The binder, an antibody Fv, covered a mostly helical surface of a helix-turn-helix protein from Oscillospiraceae. The site ran along the C-terminal helix and took in the loop and helix before it, plus a short stretch near the N-terminus.

Target sequence: MRAYLVELRKKHDLSQQDVADYVGISRQYYNAIENGIRQKKMDVTLITKFADLFKTSLQRICDAESEWQDENQ

Starting design: VH: EVKLVESGGGLVAPGGSLKLSCAASGFTSSNYMESWVRQTPEKRLEWVAYIFGQFNLIYYPDTVKGRFTISRDNAKNTLYLQMSSLKSEDTAIYYCIRTRGNDTYWGQGTTLTVSS VL: DVLMTQTPLSLPVSLGDQASISCRSSQTLEEFDGENVLEWYLQKPGQSPKLLIYRAKNRASGVPDRFSGSGSGTDFTLKISRVEAEDLGVYYCFQLLYIELTFGGGTKLEIK

Co-folded model of the target and the binder:
Amino acid sequence: MRAYLVELRKKHDLSQQDVADYVGISRQYYNAIENGIRQKKMDVTLITKFADLFKTSLQRICDAESEWQDENQ
Amino acid sequence: EVKLVESGGGLVAPGGSLKLSCAASGFTSSNYMESWVRQTPEKRLEWVAYIFGQFNLIYYPDTVKGRFTISRDNAKNTLYLQMSSLKSEDTAIYYCIRTRGNDTYWGQGTTLTVSS
Amino acid sequence: DVLMTQTPLSLPVSLGDQASISCRSSQTLEEFDGENVLEWYLQKPGQSPKLLIYRAKNRASGVPDRFSGSGSGTDFTLKISRVEAEDLGVYYCFQLLYIELTFGGGTKLEIK
Repeated sequence: MRAYLVELRKKHDLSQQDVADYVGISRQYYNAIENGIRQKKMDVTLITKFADLFKTSLQRICDAESEWQDENQ
Repeated sequence: EVKLVESGGGLVAPGGSLKLSCAASGFTSSNYMESWVRQTPEKRLEWVAYIFGQFNLIYYPDTVKGRFTISRDNAKNTLYLQMSSLKSEDTAIYYCIRTRGNDTYWGQGTTLTVSS
Repeated sequence: DVLMTQTPLSLPVSLGDQASISCRSSQTLEEFDGENVLEWYLQKPGQSPKLLIYRAKNRASGVPDRFSGSGSGTDFTLKISRVEAEDLGVYYCFQLLYIELTFGGGTKLEIK
């Protein structure tokens, strides 16, 4: 599970569908990303859109994803 | 002790090409944003490229896009900047930077002069 | 593009004076959690820039407490409570919230 994505989404009071709509994917695919099943190598476009949606820096998203990968690889 | 050392600067004619290198040593991790920043003769600082190598996430501002290429060699722990179609406004000291969280490390810089 | 405007361009001082440097951004630097993604750097003659302040108000390691950062949103200030000779050089503000990373134009702190 990518806890950092769950935390960011909840801090913005967004549903999984809201995030999926913003980044241009299905809710089911986004749920799989959140649960660590998809995007084991996170796509650059998704990283960029997450930073924009959650009003944070590319560095902060990349640092969080790096931490998740270190724990789950 | 962590260290970043740039090399490859020199004098180049307009339209020429040059490749800069930045050797990293002493770092226990490689999960950094790696960057090239230049300082013009007027003392302006400009971020001219960055890479998150883990994600192959690369950015160039419009001033250098299409002319500069940032890359890295993981085995050599070395960052590169390939520059082509050089212009007089590219004359600057080029610094190599590593950033993670609140930690930022700068090299000493290498000088590129573009002059006819 | 996020434009970073520093004032003044040159700040002549006597040793022991207070100094104040302003940085304004064309867009807010405030993150979702209220933190401001703005840094201050000092470049002493012949050296690389060195980080003084991160997240607008936090001193980097080894930075004396006479340096303080303040401000939020688009307006930021660096203050030096009592200028020493080692503080002379060029000060830069820098934003790293947006995809394009941008510096202010610099403020030269010099002895009058």

All structures and outcomes here were predicted computationally, not measured by experiment. Binder residues carry a VH or VL prefix and are numbered sequentially along each chain, not by an antibody scheme; unprefixed residues belong to the target.

At the start, VH F52, VH F55 and VH L57 of CDR-H2 lay over a hydrophobic patch formed by V44, I47, L58 and C62, while VH Q54 hydrogen-bonded to S66 and Q69. In CDR-L1, VL E31 and VL D33 formed salt bridges with R60, and VL F32 lay between the target's loop and its first helix.

The first variant combined VH F52W with VL F32T and scored level with the starting design. The tryptophan kept C62 but exchanged L58 and Q59 for D63. The threonine gave up L8, K11, H12, T56 and R60, staying against K55 and hydrogen-bonding to its backbone. That bond, with new ones from VH R100 and VL E31, may have offset the lost packing.

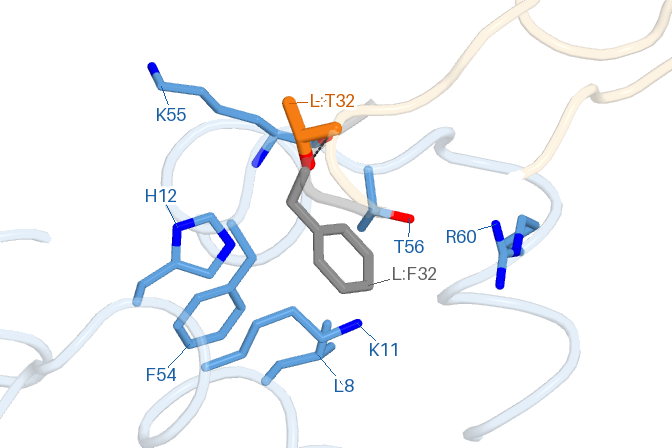
VL F32T is shown with the old side chain in gray, the new one in orange, and target residues including L8, K11, H12 and K55 in blue. These views use one predicted model apiece and draw its polar contacts as dashes; only those that persist from model to model count as bonds in the text.

VH Y50H with VL L97V scored below the starting design. The histidine lost the tyrosine's marginal contact with L58, and the shorter valine left T56 and only grazed S57. Both substitutions withdrew surface from the interface, so neither could be blamed alone.

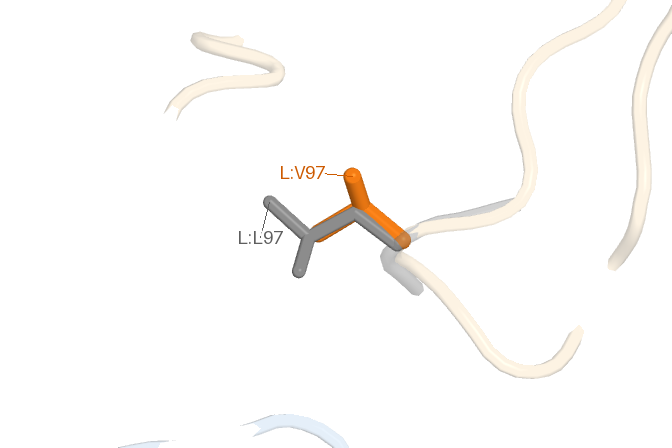
VL L97V is shown with the old binder superimposed on the new pose and no target residue near enough to draw.

VH G101L made no real difference to the calculation. The backbone hydrogen bond to D63 survived, and the leucine settled against the same residue. This CDR-H3 position apparently worked through its main chain, with room for a side chain but little reward for one.

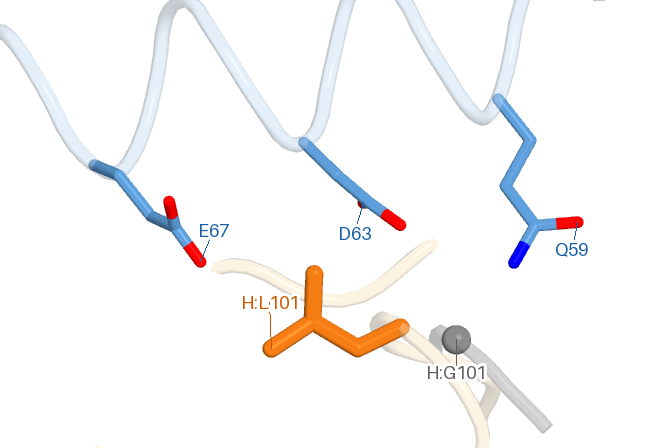
VH G101L is shown beside Q59, D63 and E67.

Pairing VH L57Y with VL F32L was expected to hurt. The tyrosine still met V44 and L58 but no longer I47, and the leucine retained only K55 from the phenylalanine's broad footprint. Packing thinned in two places, with no new hydrogen bond to compensate.

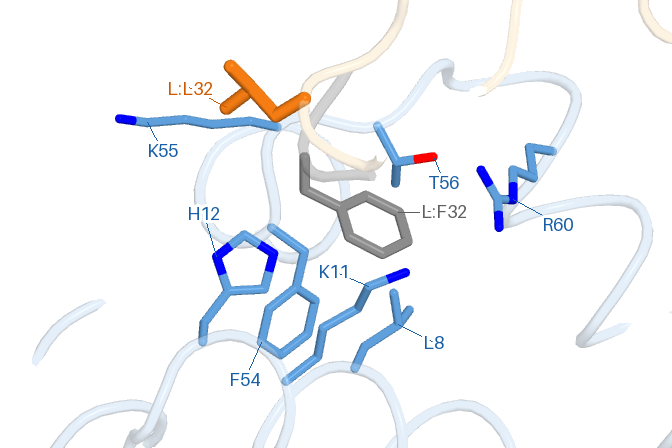
VL F32L appears among L8, K11, H12, K55, T56 and R60.

VH F55V scored about the same as the starting design. Valine reached I47, C62 and E65 just as the ring had, suggesting that a small hydrophobic group was enough there. Next door, VH Q54 moved its S66 hydrogen bond to that residue's backbone and gained one to D70.

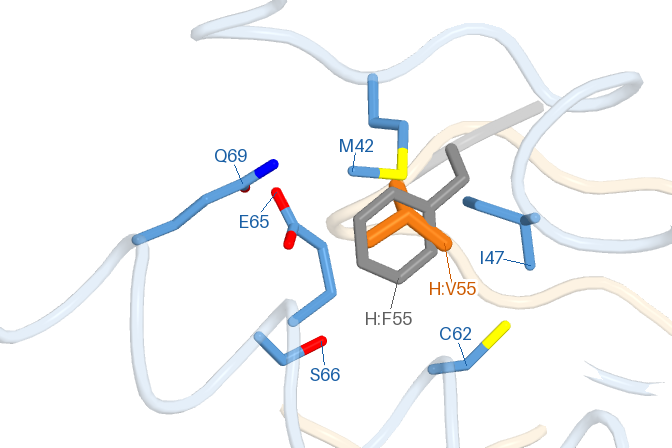
VH F55V is drawn with I47, C62, E65 and their neighbors.

The calculation disfavored VH Y50Q. Glutamine made no lasting contact with the target, whereas tyrosine had brushed L58. So faint a contact hardly explained the result, although the ring may also have supported neighboring binder side chains.

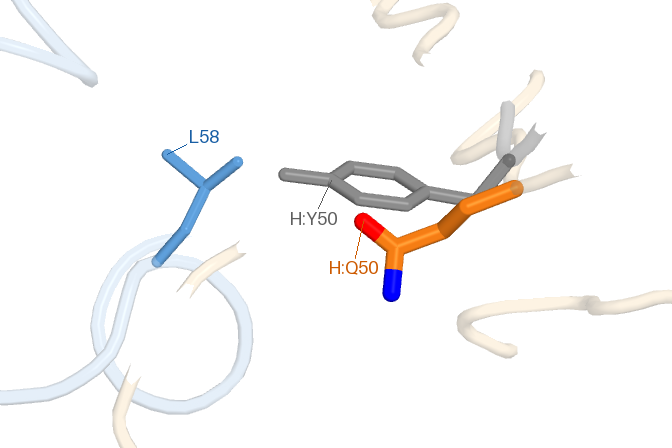
VH Y50Q is shown next to L58.

VH F55E together with VH G101Q scored far below the starting design. The glutamine preserved the backbone bond to D63, but the glutamate abandoned I47, C62 and E65 for K41 and the backbone of M42, and VH Q54 lost its bond to S66. A carboxylate probably suited neither the hydrophobic patch nor the acidic E65, though it was not tested alone.

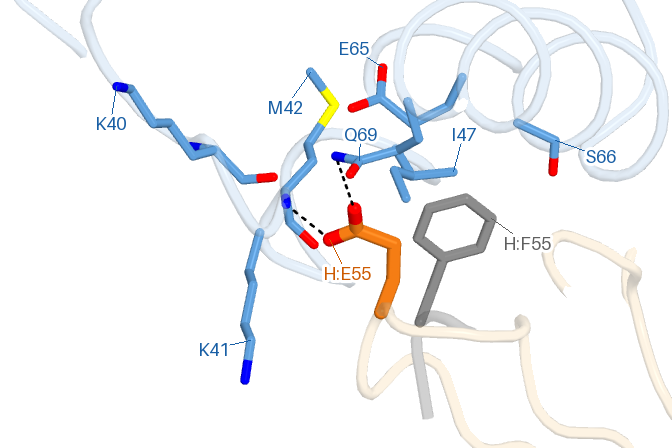
VH F55E is shown with K41, M42, I47 and E65 among the surrounding residues.

VH F52Y with VL F32Y scored above the starting design and became the best design so far. VH Y52 stayed against C62 and added hydrogen bonds to D63 and the backbone of Q59. VL Y32 kept the ring's contacts with L8, K11, H12, K55 and T56, though not R60 in this model. Tyrosine plausibly offered polar bonding while preserving much of the aromatic packing. The two contributions could not be separated, and both substitutions were carried forward.

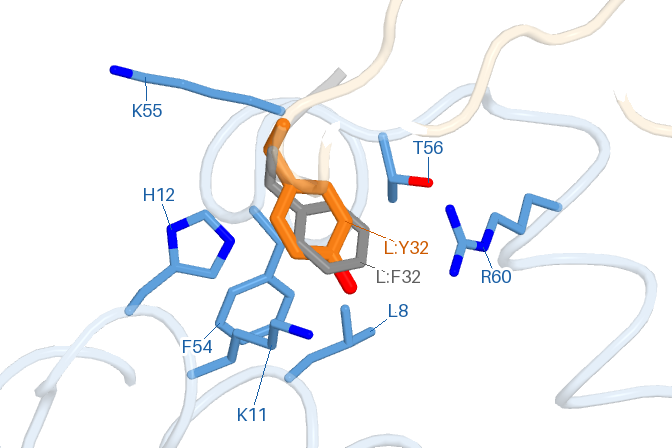
VL F32Y appears among L8, K11, H12, K55, T56 and R60.

On that background, VH R100T was disfavored. The arginine had stretched along D63, S66 and E67, bonding to the backbone of S66 and forming a salt bridge with D70. Threonine held none of these contacts, presumably lacking both the reach and the positive charge that suited this acidic face of the helix.

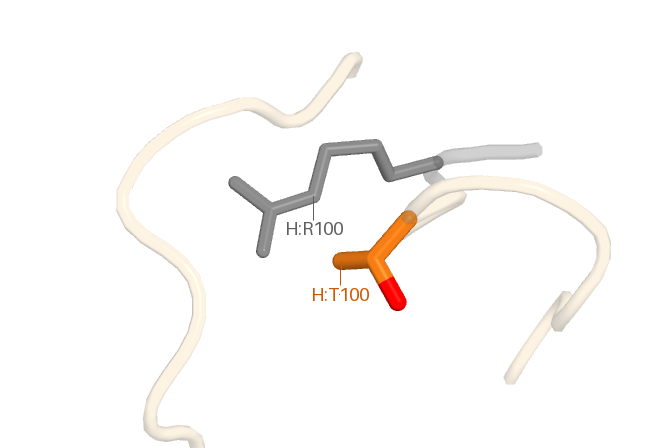
VH R100T is shown with the old binder overlaid on the new pose and no target residue within drawing range.

The double substitution VH S30N and VH N31K was expected to help, and both entered the best design so far. VH position 30 had no stable target contact before or after. The lysine replaced a hydrogen bond to D70 with a salt bridge and let go of S66, while VH Q54 and VH F55 closed onto that serine. Charge pairing was the likeliest explanation, but no variant isolated it.

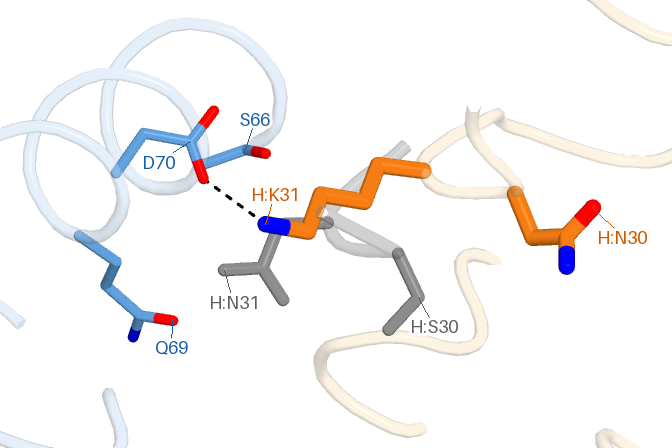
VH S30N and VH N31K are shown with S66, Q69 and D70.

VH F55V, tried again in this setting, came out even with the best design so far. Valine kept I47, C62 and E65 and lost S66, which VH K31 now touched. Once more the smaller hydrophobe seemed adequate, but the phenylalanine stayed.

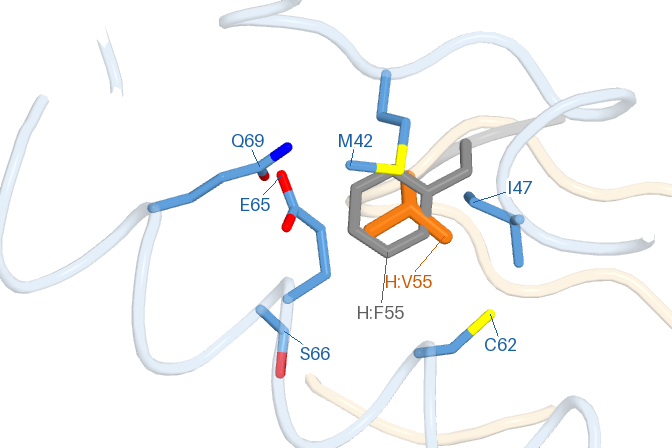
VH F55V is drawn against I47, C62, E65 and S66.

VH Q54P with VL I99L was strongly disfavored. Proline, which has no polar side chain and constrains the backbone, lost the hydrogen bonds to S66 and Q69. The leucine kept L58 and added T48, but VH Y59 lost its hold on both, and VH R100 lost its bond to S66. Either substitution could have contributed to the damage.

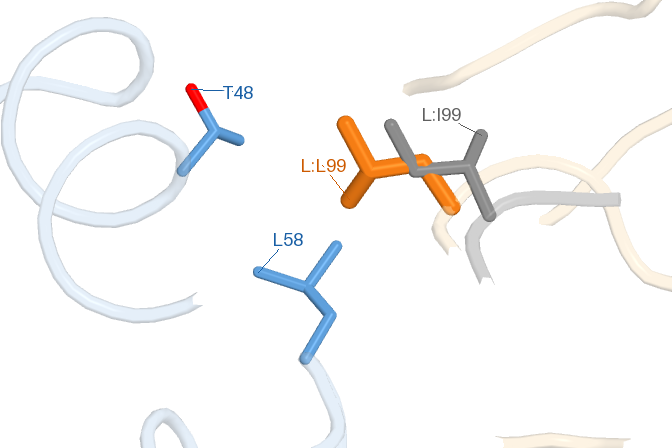
VL I99L is shown beside T48 and L58.

The calculation favored VL L96G, which was carried into the best design so far. The leucine had only skimmed S57 and Q59, and glycine remained marginally near S57. The more telling changes lay elsewhere: VH M33 came against L58, and VL R55 no longer sat close to the like-charged R60. Removing the side chain may have let the two proteins settle together more comfortably.

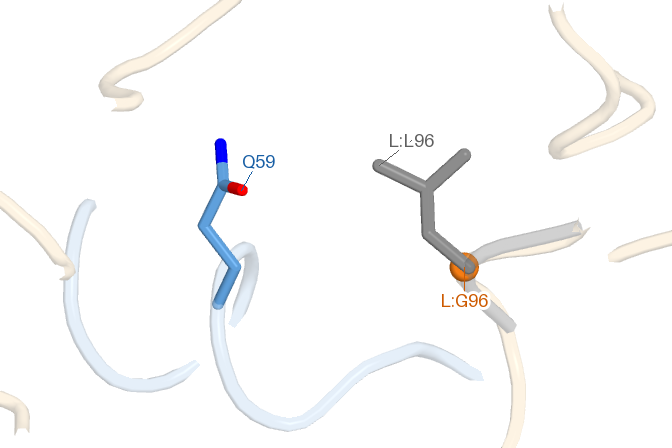
VL L96G is shown next to Q59.

VH R100T combined with VH G101H scored below the best design so far. The arginine's hydrogen bond to S66 disappeared, as did the glycine's backbone bonds to Q59 and D63. VH T99 also released Q59, and both VH F55 and VH L57 lost I47, so the disturbance seemed to spread from CDR-H3 to the hydrophobic patch.

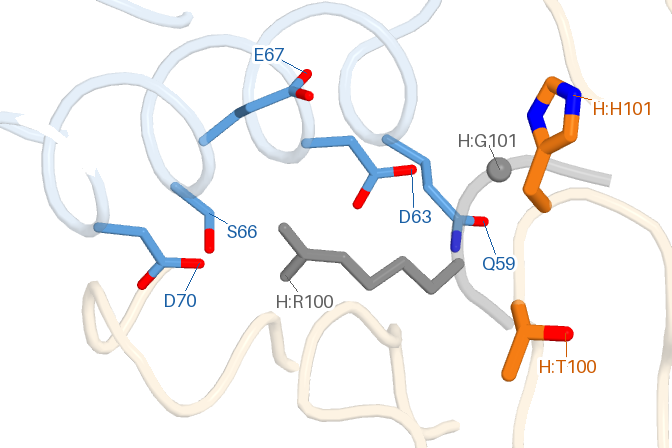
VH R100T and VH G101H are drawn with Q59, D63, S66, E67 and D70.

VH F55Y with VH L57F was expected to hurt considerably. The tyrosine gained hydrogen bonds to C62 and S66, but the phenylalanine traded I47 for T48, VH M33 came off L58 and Q59, and VH Y52 lost its bond to D63. Both aromatic replacements of VH L57 had thus lost I47, hinting that leucine's shape fitted better, although each came with a second substitution.

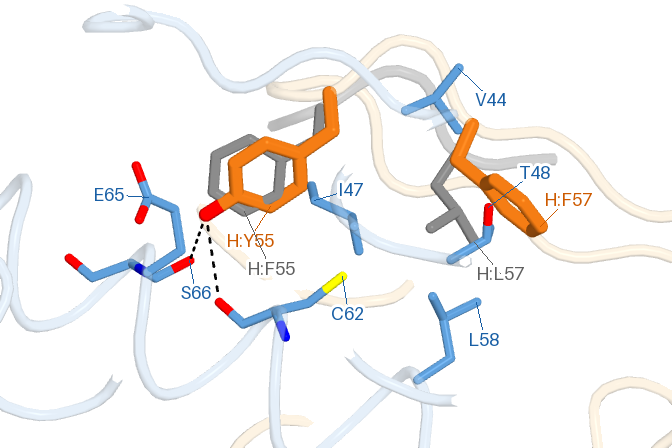
VH F55Y and VH L57F appear with V44, I47, T48, L58, C62 and S66.

VH Y52R scored far below the best design so far. Locally the arginine looked reasonable, touching C62, hydrogen-bonding to Q59 and forming a salt bridge with D63. However, VH M33 lost L58, and VH F55 lost S66 and Q69. Since phenylalanine, tryptophan and tyrosine had all been accommodated here, the site probably preferred a ring to a flexible, charged side chain that is costly to bury.

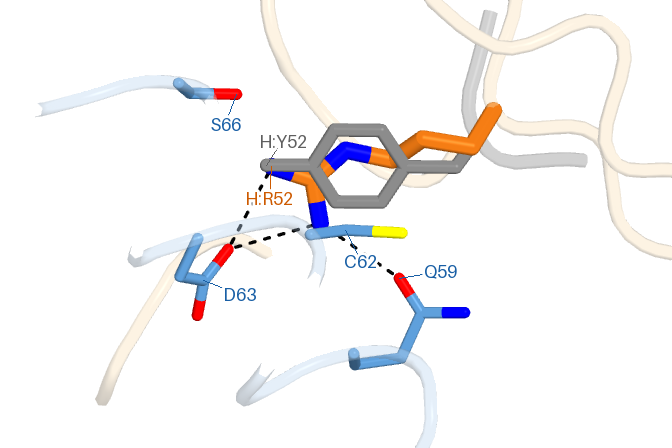
VH Y52R is shown among Q59, C62, D63 and S66.

The variant carrying VH F55V and VH R100G was disfavored. Valine kept C62, E65 and S66 but lost I47 and Q69, while glycine gave up the arginine's bond to S66. Because the valine alone had been neutral in earlier backgrounds, and every variant lacking VH R100 had fallen behind, removal of the arginine was the likelier cause.

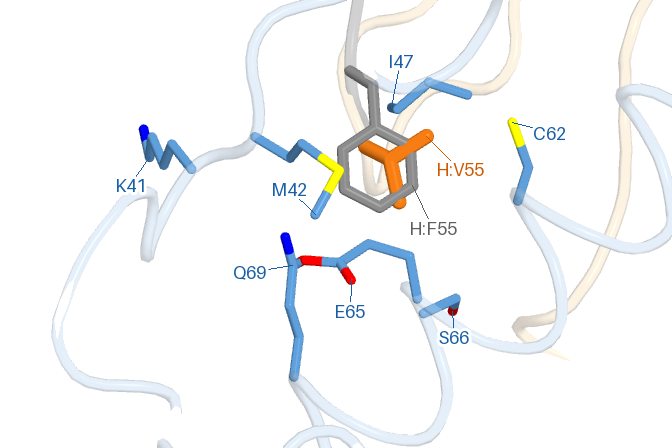
VH F55V is drawn with I47, C62, E65, S66 and Q69.

VH M33Y with VH T99H was heavily disfavored by the calculation. Methionine had lain across L58 and Q59, whereas tyrosine met only Q59, and histidine lost the threonine's hydrogen bond to that same glutamine. Two rings may have been too bulky around Q59, and a new salt bridge from VH R100 to D63 did not make up the difference.

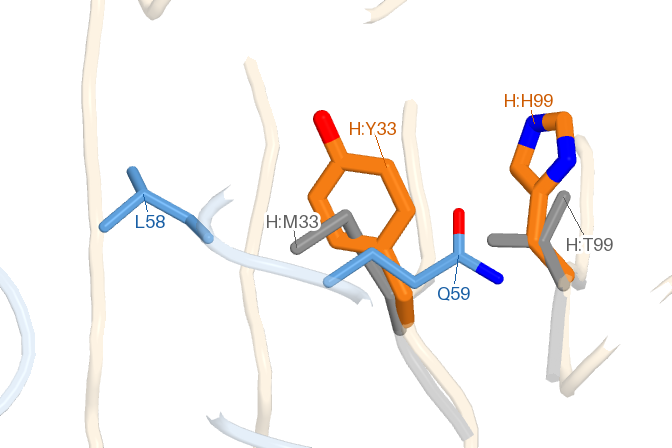
VH M33Y and VH T99H are shown beside L58 and Q59.

The best design overall carried VH S30N, VH N31K, VH F52Y, VL F32Y and VL L96G. It scored far above the starting design, and its interface was predicted with confidence.

Final design: VH: EVKLVESGGGLVAPGGSLKLSCAASGFTSNKYMESWVRQTPEKRLEWVAYIYGQFNLIYYPDTVKGRFTISRDNAKNTLYLQMSSLKSEDTAIYYCIRTRGNDTYWGQGTTLTVSS VL: DVLMTQTPLSLPVSLGDQASISCRSSQTLEEYDGENVLEWYLQKPGQSPKLLIYRAKNRASGVPDRFSGSGSGTDFTLKISRVEAEDLGVYYCFQGLYIELTFGGGTKLEIK

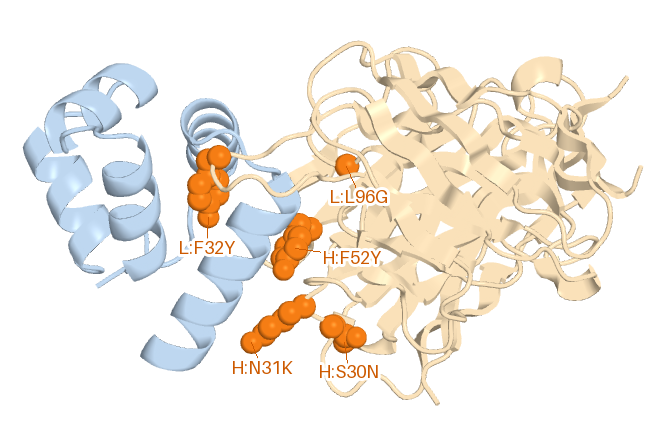
The whole final complex is shown with the target in pale blue, the binder in pale orange, and side chains that differ from the start as orange spheres.

Taken together, the predictions favored a fitted hydrophobic center over V44, I47, L58 and C62. That meant leucine at VH 57, methionine at VH 33, isoleucine at VL 99, tyrosine at VH 50, and a nonpolar residue at VH 55, where valine alone did about as well as phenylalanine. They favored tyrosines at VH 52, bonding to D63, and at VL 32, spanning the target's loop and first helix. Around this center they favored complementary polar groups: VH K31 and VH R100 toward the acidic end of the C-terminal helix, VL E31 and VL D33 at R60, VH Q54 at S66 and Q69, VH T99 at Q59, and the VH G101 backbone at Q59 and D63. At VL 96, glycine was preferred to leucine.

The clearest things to avoid were arginine at VH 52, glutamine at VH 50 and shortening VH R100. Paired substitutions also argued, less directly, against an acid at VH 55, proline at VH 54, and rings at VH 33, VH 57 or VH 99. In these models, a new hydrogen bond or salt bridge was no guarantee of improvement when the surrounding packing suffered.